A binder for this site on the BclA C-terminal domain-containing protein faces a mixed surface made mostly of loops. Positively charged arginine and lysine side chains lie close to small polar residues, a valine and a glycine-cysteine-cysteine stretch, so charges, hydrogen-bonding groups and nonpolar atoms all have to be accommodated together. Every structure and outcome here is computed, and none comes from a measurement.

Target sequence: MIELLNPTPQTVAPGQGVVYSEEISSKCSAERHRAGSAQLTLVKPGRYLVGFSGNVAIPAGGVVGEVSLAIALDGEPITGSVMRATPAAVSEYFNVATQHYIDVPCGCCQTVTVQNTGVAAVQVDNPNLTAVRVCG

The starting design is a 67-residue minibinder that meets the target mainly through its first two helices and the loop between them.

Starting sequence: GPTVESVVAEAEAFIIEEADFTAKNNTKYLGHQLQDLKNMGFSAARLAELRERFKALLRKHVPDYHD

Predicted starting complex, target first:
Amino acid sequence: MIELLNPTPQTVAPGQGVVYSEEISSKCSAERHRAGSAQLTLVKPGRYLVGFSGNVAIPAGGVVGEVSLAIALDGEPITGSVMRATPAAVSEYFNVATQHYIDVPCGCCQTVTVQNTGVAAVQVDNPNLTAVRVCG
Amino acid sequence: GPTVESVVAEAEAFIIEEADFTAKNNTKYLGHQLQDLKNMGFSAARLAELRERFKALLRKHVPDYHD
């Protein structure tokens, strides 16, 4: 299992992924991440429960409107994982969260990101991405 | 931060450890590593060097790999 964190607020451009600076993991090596990366790579076959939560805001100097994130597999957003909020002002934070099952075939990997699926930059605070291998 | 040498070492260890990955699936993994490093700020020159080093690893360790 793995948990990815970033205690430093970040601005995520459209089409880009949320970045994590810290990792808490078991020693089983089924999940891989590099500090400073947006990518979580699942490298062992099986079913994973992937969960995300984070606080989202319109960055200072941004245009008030809807913010949108999604879990993406190999860079392709999963429609059922889309998280949306419409803050009333810049720098106003809302929590968003989702979870999704991901299957990894034998001899293959899946790369997981949490992608800004909106049209404007989003400020992200305290993101938390988890992956637990529930069935091998 | 990651360097060309540390990335190559990590990639080689992965390819050896995951011996059941085909050339196609190893290429997928390595391609995602290049995109990740690009997003983390690696220059075009460093990415081009990594691409060639990754091909060399595939030739060395992956029997079904073909240029």

## Round 1: Lys28→His/Leu37→Glu

Both mutations fall in binder helix 2. Lys28 forms a salt bridge with target Asp74 and hydrogen-bonds to the backbone of target Cys109, while Leu37 rests against target Arg34. Carrying both, the binder is predicted to attach far less firmly. No reliable pose emerges, so neither mutation can be singled out, and the starting design remains the running best.

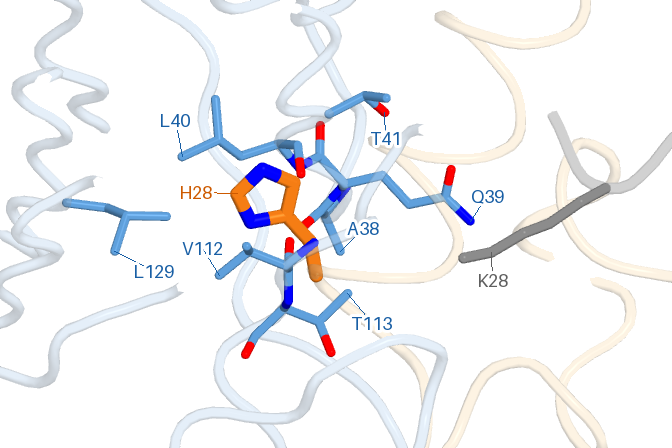
Lys28→His, laid onto the earlier pose, with the old side chain gray, the new one orange and target residues, including Gln39 and Thr41, blue. In every panel, a dashed line is a polar contact in that particular model; the text follows the consensus of the predictions, so the two can differ.

## Round 2: Phe14→Arg

Phe14, in binder helix 1, lies against target Arg32 and Val43. When arginine is introduced here, predicted binding holds steady, and the mutation is not kept. Arg14 only grazes target Val43, and binder Phe21 and His32 also lose contacts. The contacts do not explain why this costs so little.

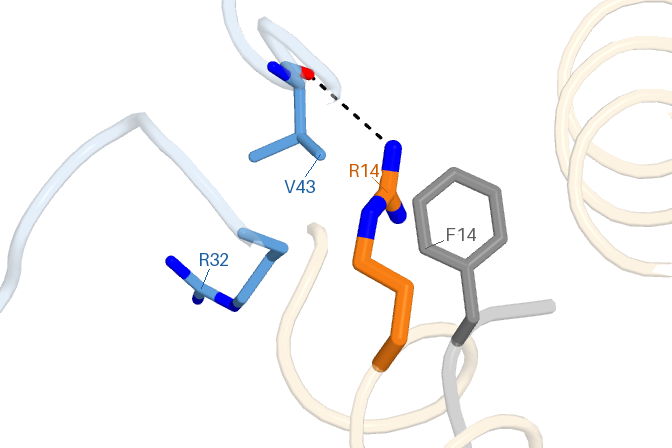
Phe14→Arg beside target Arg32 and Val43.

## Round 3: Phe21→Ile

Phe21, in the binder's connecting loop, covers target Gly107, Cys108 and Cys109. The isoleucine variant outperforms the running best in predicted binding and replaces it. Ile21 touches only target Cys109, but binder Thr22 gains a backbone-to-backbone hydrogen bond with target Gly107, and binder Glu18 reaches target Val43. The smaller side chain may let the two loops settle together.

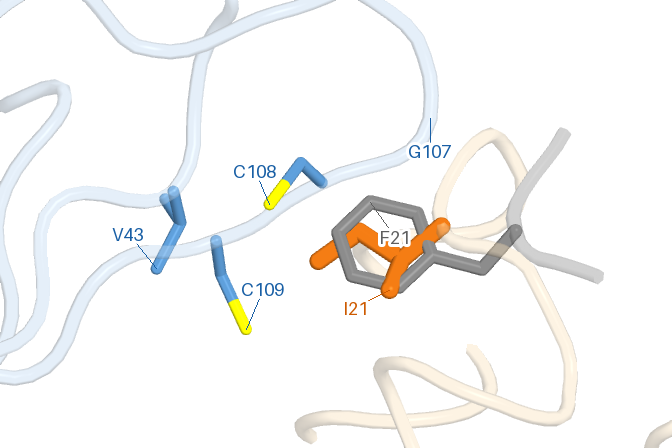
Phe21→Ile with target Val43, Gly107, Cys108 and Cys109.

## Round 4: Ile21→Met

Binder Ile21 contacts target Cys109. Methionine in its place yields a far looser binder in the model and is not kept. Met21 spreads over target Gly107, Cys108 and Cys109, but binder Thr22 loses its packing and backbone-to-backbone bond with Gly107. In this setting, broader side-chain contact seems a poor exchange for that close fit.

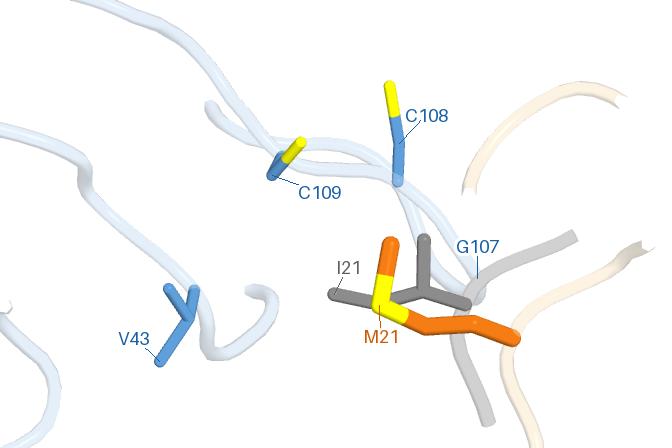
Ile21→Met with target Val43 and Gly107 to Cys109.

## Round 5: Asp20→Thr/Asp36→Thr

Asp20, in the binder loop, just brushes target Gly107. Asp36, in helix 2, forms a salt bridge with target Arg34, hydrogen-bonds to target Ser37 and touches target Gln39. The computed result is a large loss of binding, and the pair is dropped. The pose shifts, Thr20 has no lasting contact, and Thr36 touches Arg34 and hydrogen-bonds to Gln39. The missing salt bridge is a plausible cause, though the mutations are not separated.

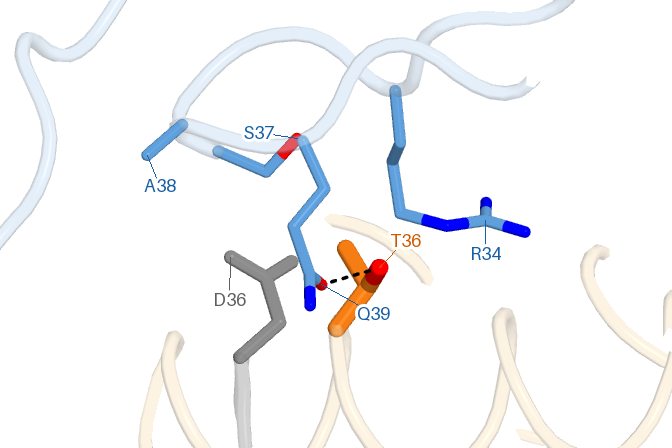
Asp36→Thr with target Arg34, Ser37 and Gln39.

## Round 6: Asn25→Glu

Asn25, in binder helix 2, hydrogen-bonds to the backbone of target Gly107 and leans on target Cys108. In this model, glutamate appears to leave binding no better or worse, so the running best stands. Glu25 keeps the hydrogen bond. Gains elsewhere, including binder Tyr29 against target Val43, may offset losses in the binder loop, including the Thr22 backbone bond.

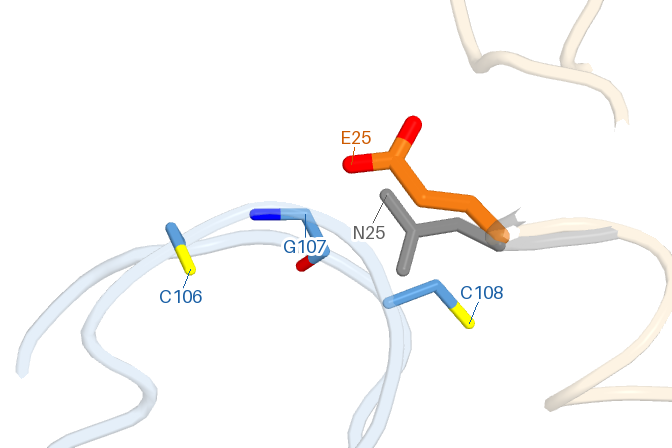
Asn25→Glu near target Cys106, Gly107 and Cys108, with the old binder laid onto the new pose.

## Round 7: Thr22→Leu/Tyr29→Leu

Binder Thr22 hydrogen-bonds to target Gly107, and Tyr29, in helix 2, sits on target Thr41. With both leucines, the binder is expected to attach far less firmly, and neither is kept. Leu22 makes no stable contact, while Leu29 meets target Cys109. The lost hydrogen bonding, the lost aromatic ring or both could be responsible.

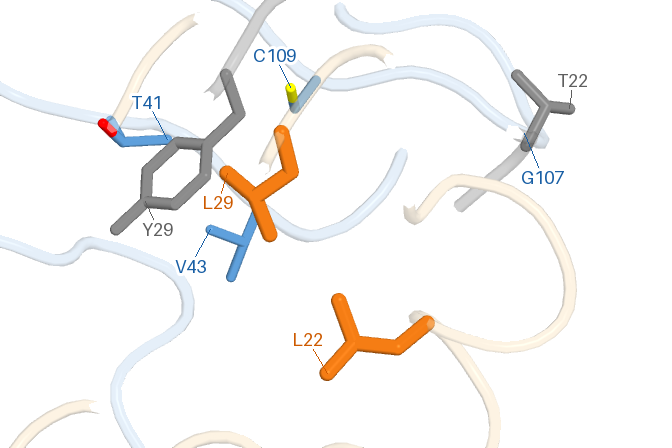
Thr22→Leu/Tyr29→Leu with target Thr41, Val43, Gly107 and Cys109.

## Round 8: Gln33→Asp

Gln33, in binder helix 2, hydrogen-bonds to target Arg34 and Gln39. When aspartate is introduced, predicted binding declines sharply, so glutamine stays. The variant has no dependable pose. An acid might seem suited to a nearby arginine, but aspartate is shorter, lacks the amide's hydrogen-bond donor and is less favorable in a helix, any of which could matter.

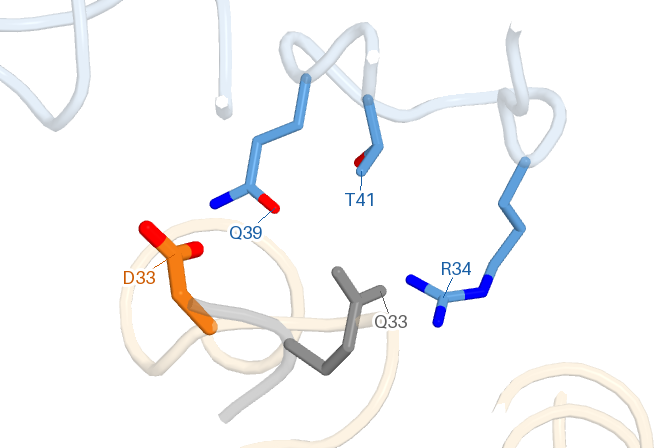
Gln33→Asp, laid onto the earlier pose, with target Arg34, Gln39 and Thr41.

## Round 9: Ile21→Trp

Binder Ile21, which touches target Cys109, becomes a bulky aromatic. This variant matches the running best in predicted binding and is not adopted. Trp21 spans target Val43 and Gly107 to Cys109, while the binder loses the Thr22 backbone bond and Glu18's salt bridge with target Arg32. The extra packing may roughly repay those losses.

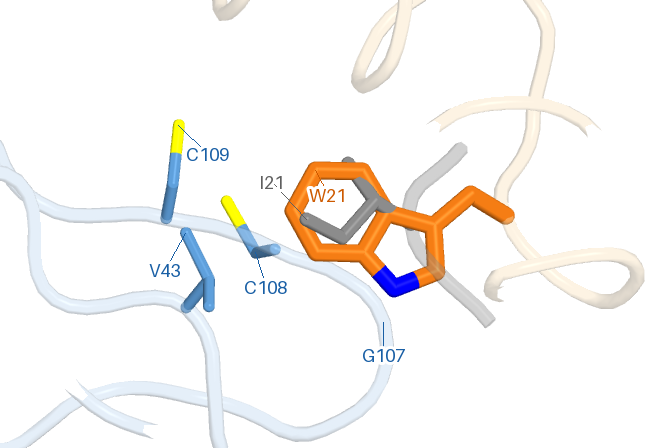
Ile21→Trp with target Val43 and Gly107 to Cys109.

## Round 10: Pro2→Ala/Ile21→Leu

Pro2, near the binder's N-terminus, rests on target Arg34, and Ile21 on target Cys109. Together the mutations yield a far looser binder in the prediction and are discarded. Ala2 has no persistent contact, and Leu21 covers target Gly107 to Cys109 as binder Thr22 stops packing against Gly107. Either change might account for the decline.

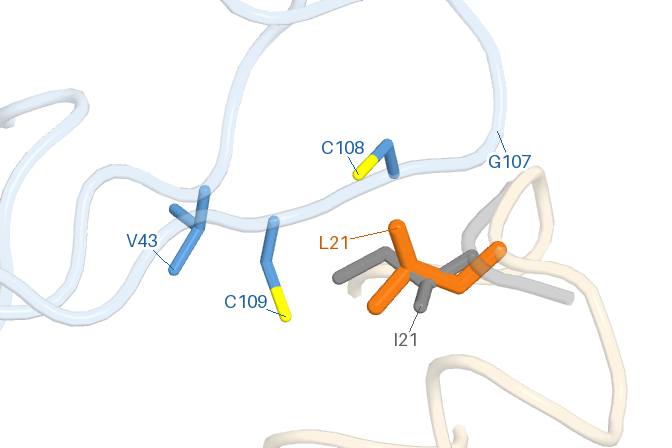
Ile21→Leu with target Val43 and Gly107 to Cys109.

## Round 11: Ile21→His/Thr22→Asn

These neighbors in the binder loop contact target Cys109 and Gly107, respectively. The predicted result is a large loss relative to the running best, which stays. His21 merely skims target Val43, Asn22 skims Gly107, and binder Phe14 and Glu18 let go of target Arg32. The more polar pair probably seats the loop poorly.

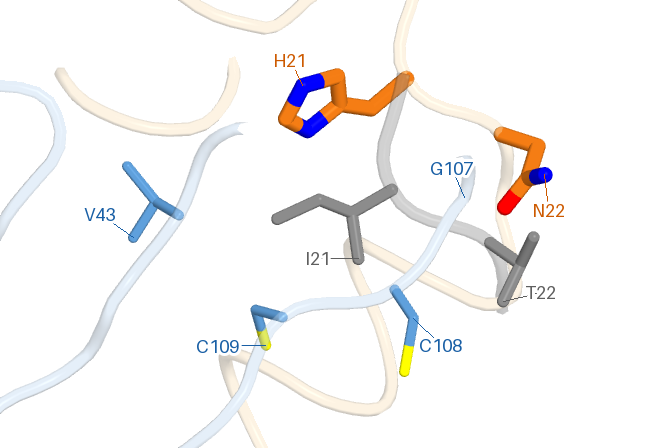
Ile21→His/Thr22→Asn with target Val43 and Gly107 to Cys109.

## Round 12: Asn25→Glu/His32→Leu

Binder Asn25 contacts target Gly107 and Cys108. His32, also in helix 2, touches target Asp74, hydrogen-bonds to target Thr111 and bonds through its backbone to target Gln39. In this model, the pair appears to improve binding, and it becomes the running best.

Leu32 retains the backbone bond and nestles against target Cys109 and Thr111, while Glu25 holds Gly107 and Cys108. Binder Lys28 gains a hydrogen bond to the Cys108 backbone and binder Tyr29 reaches target Arg32, although binder Ile21 leaves Cys109. Since Asn25→Glu alone is neutral, the gain likely involves the leucine's nonpolar fit, by itself or together with Glu25.

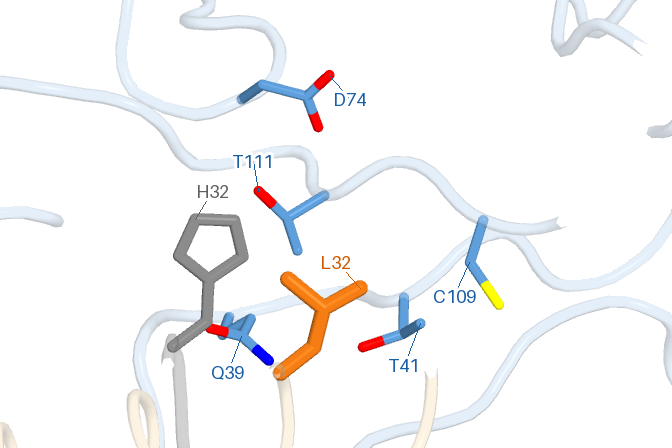
His32→Leu with target Gln39, Asp74, Cys109 and Thr111.

## Round 13: Tyr29→Asp/Leu32→Met

Binder Tyr29 now lies across target Arg32, Thr41, Val43 and Cys109, with binder Leu32 against target Cys109 and Thr111. Carrying these mutations, the binder is predicted to attach far less firmly, and both are dropped. There is no trustworthy pose to inspect. A short acid on a partly nonpolar patch is a likely liability, but the methionine may contribute.

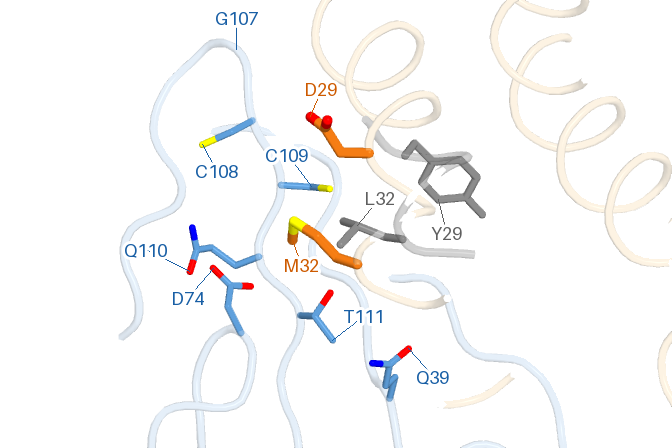
Tyr29→Asp/Leu32→Met, laid onto the earlier pose, with target Gln39, Asp74 and Gly107 to Thr111.

## Round 14: Phe14→Val

Binder Phe14 contacts target Arg32 and Val43. When valine is introduced, modelled binding declines, so phenylalanine stays. Val14 still touches Arg32 but no longer Val43. Its shorter reach, and perhaps the cost of a beta-branched residue in a helix, may explain the result.

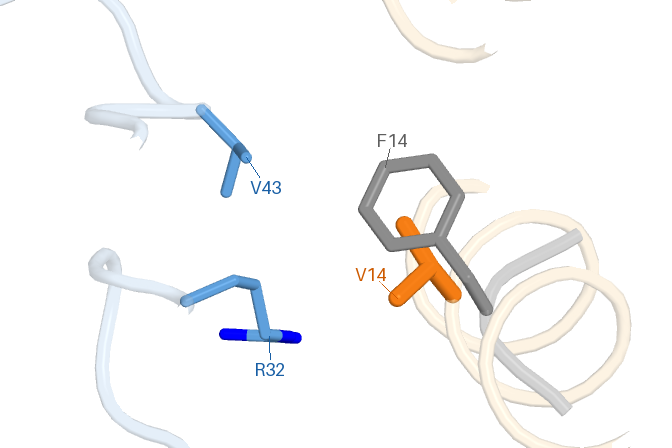
Phe14→Val beside target Arg32 and Val43.

## Round 15: Gly1→Ser/Ile21→Met

In the running best, neither Gly1 nor Ile21 keeps a steady hold on the target. The double variant outperforms it in predicted binding and is carried forward. Ser1 has no steady contact either, whereas Met21 reaches target Val43 and Cys108.

The contacts point to methionine, though serine's share is untested. The contrast with round 4 suggests that context matters: there methionine replaces an engaged isoleucine and disturbs binder Thr22, while here it adds packing with no evident loss elsewhere.

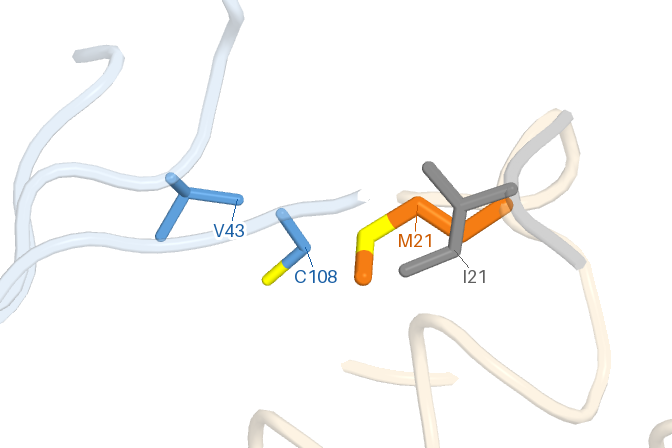
Ile21→Met with target Val43 and Cys108.

## Round 16: Asp36→Gly

Binder Asp36 pairs with target Arg34 and contacts target Ser37 and Gln39. For the glycine variant, the computed result is a loss of binding, and it is not kept. Gly36 makes only glancing contact with Gln39. Removing the salt bridge and hydrogen bond probably hurts, and glycine may also loosen the helix.

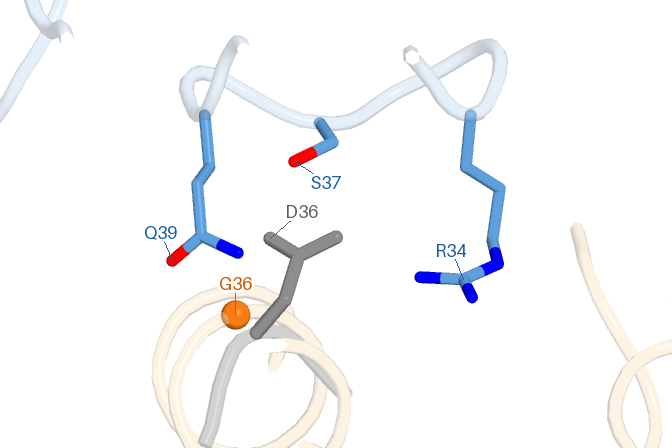
Asp36→Gly with target Arg34, Ser37 and Gln39.

## Round 17: Tyr29→Leu

Binder Tyr29 spans target Arg32, Thr41, Val43 and Cys109. In this model, leucine appears to leave the binder far worse at binding, so tyrosine stays. Leu29 keeps only Val43 and Cys109, and binder Glu17 and Glu18 lose their salt bridges with target Arg32. The ring may help position that arginine for the two acids.

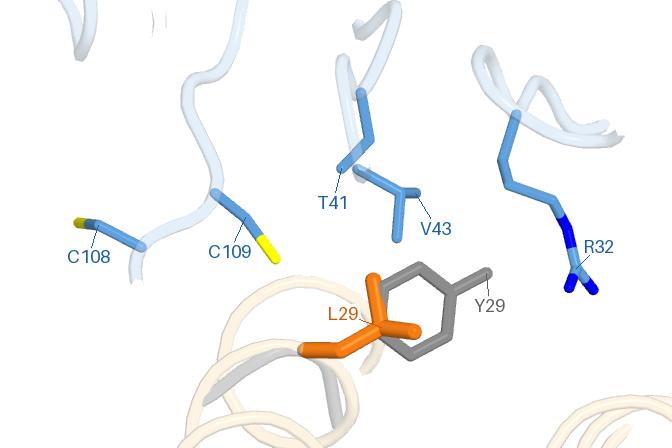
Tyr29→Leu with target Arg32, Thr41, Val43 and Cys109.

## Round 18: Tyr29→Ala

The same binder tyrosine, with the same broad footprint, is trimmed to a methyl side chain. This yields a far looser binder in the prediction and is set aside. Ala29 scarcely reaches target Cys108 and Cys109, while binder Met21 loses target Val43 and binder Gln33 its bond to target Thr41. The ring seems to support its neighbors as well as cover the surface.

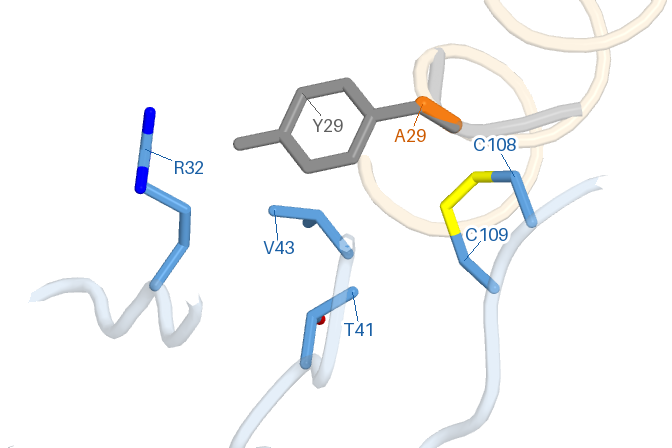
Tyr29→Ala with target Arg32, Thr41, Val43, Cys108 and Cys109.

## Round 19: Val7→Ala/Asp36→Pro

Val7, in binder helix 1, lightly touches target Arg34, the salt-bridge partner of binder Asp36. Carrying both mutations, the binder is expected to attach less firmly, and the pair is not kept. Ala7 retains the light touch, but Pro36 contacts only target Gln39, and binder Pro2 and Gln33 also lose Arg34. The lost charge and proline's strain on the helix are likely causes, though Ala7 cannot be excluded.

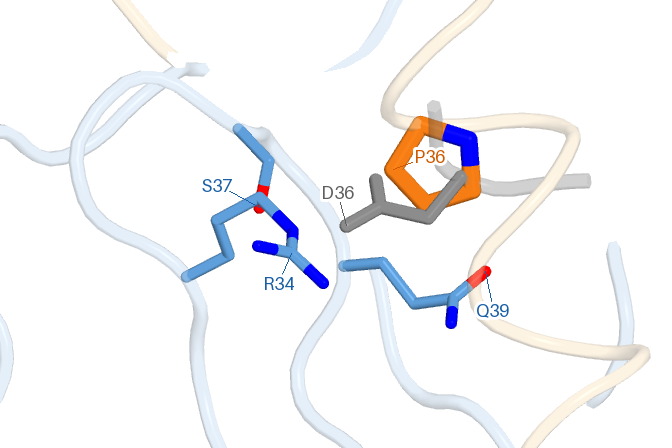
Asp36→Pro with target Arg34, Ser37 and Gln39.

## What the target wants

The overall best is the round 15 design, Gly1→Ser/Phe21→Met/Asn25→Glu/His32→Leu relative to the start. It is predicted to bind far better than the starting design, with a confidently modelled interface.

Final sequence: SPTVESVVAEAEAFIIEEADMTAKENTKYLGLQLQDLKNMGFSAARLAELRERFKALLRKHVPDYHD

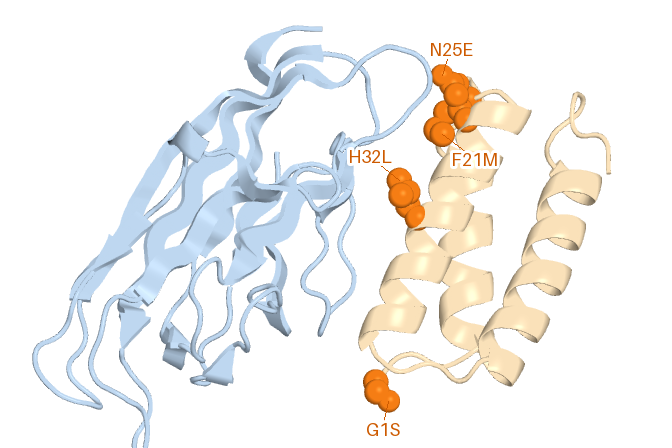
The whole final complex, with the target pale blue, the binder pale orange and side chains that differ from the start as orange spheres.

The predictions favor a nonpolar center flanked by acids. Binder position 29 wants the broad tyrosine ring across target Arg32, Thr41, Val43 and Cys109. Leucine at binder position 32, introduced with Glu25, suits target Cys109 and Thr111, while binder Glu25 and Lys28 hydrogen-bond to the target backbone from Gly107 to Cys109. Binder position 21 favors a hydrophobic side chain whose best shape depends on its neighbors, with isoleucine in the earlier setting and methionine in the final one.

Around this center, binder Glu17 and Glu18 pair with target Arg32, and binder Glu10 and Asp36 with target Arg34, although only Asp36 is tested by mutation. Binder Gln33 adds hydrogen bonds to target Arg34 and Thr41. Binder position 14 appears to prefer a large side chain, tolerating arginine but not valine.

The predictions argue against shrinking binder Tyr29, removing the acid at position 36 or shortening Gln33 to aspartate. They also caution against judging a mutation by its own contacts alone, since extra packing at one position can come with losses at the next.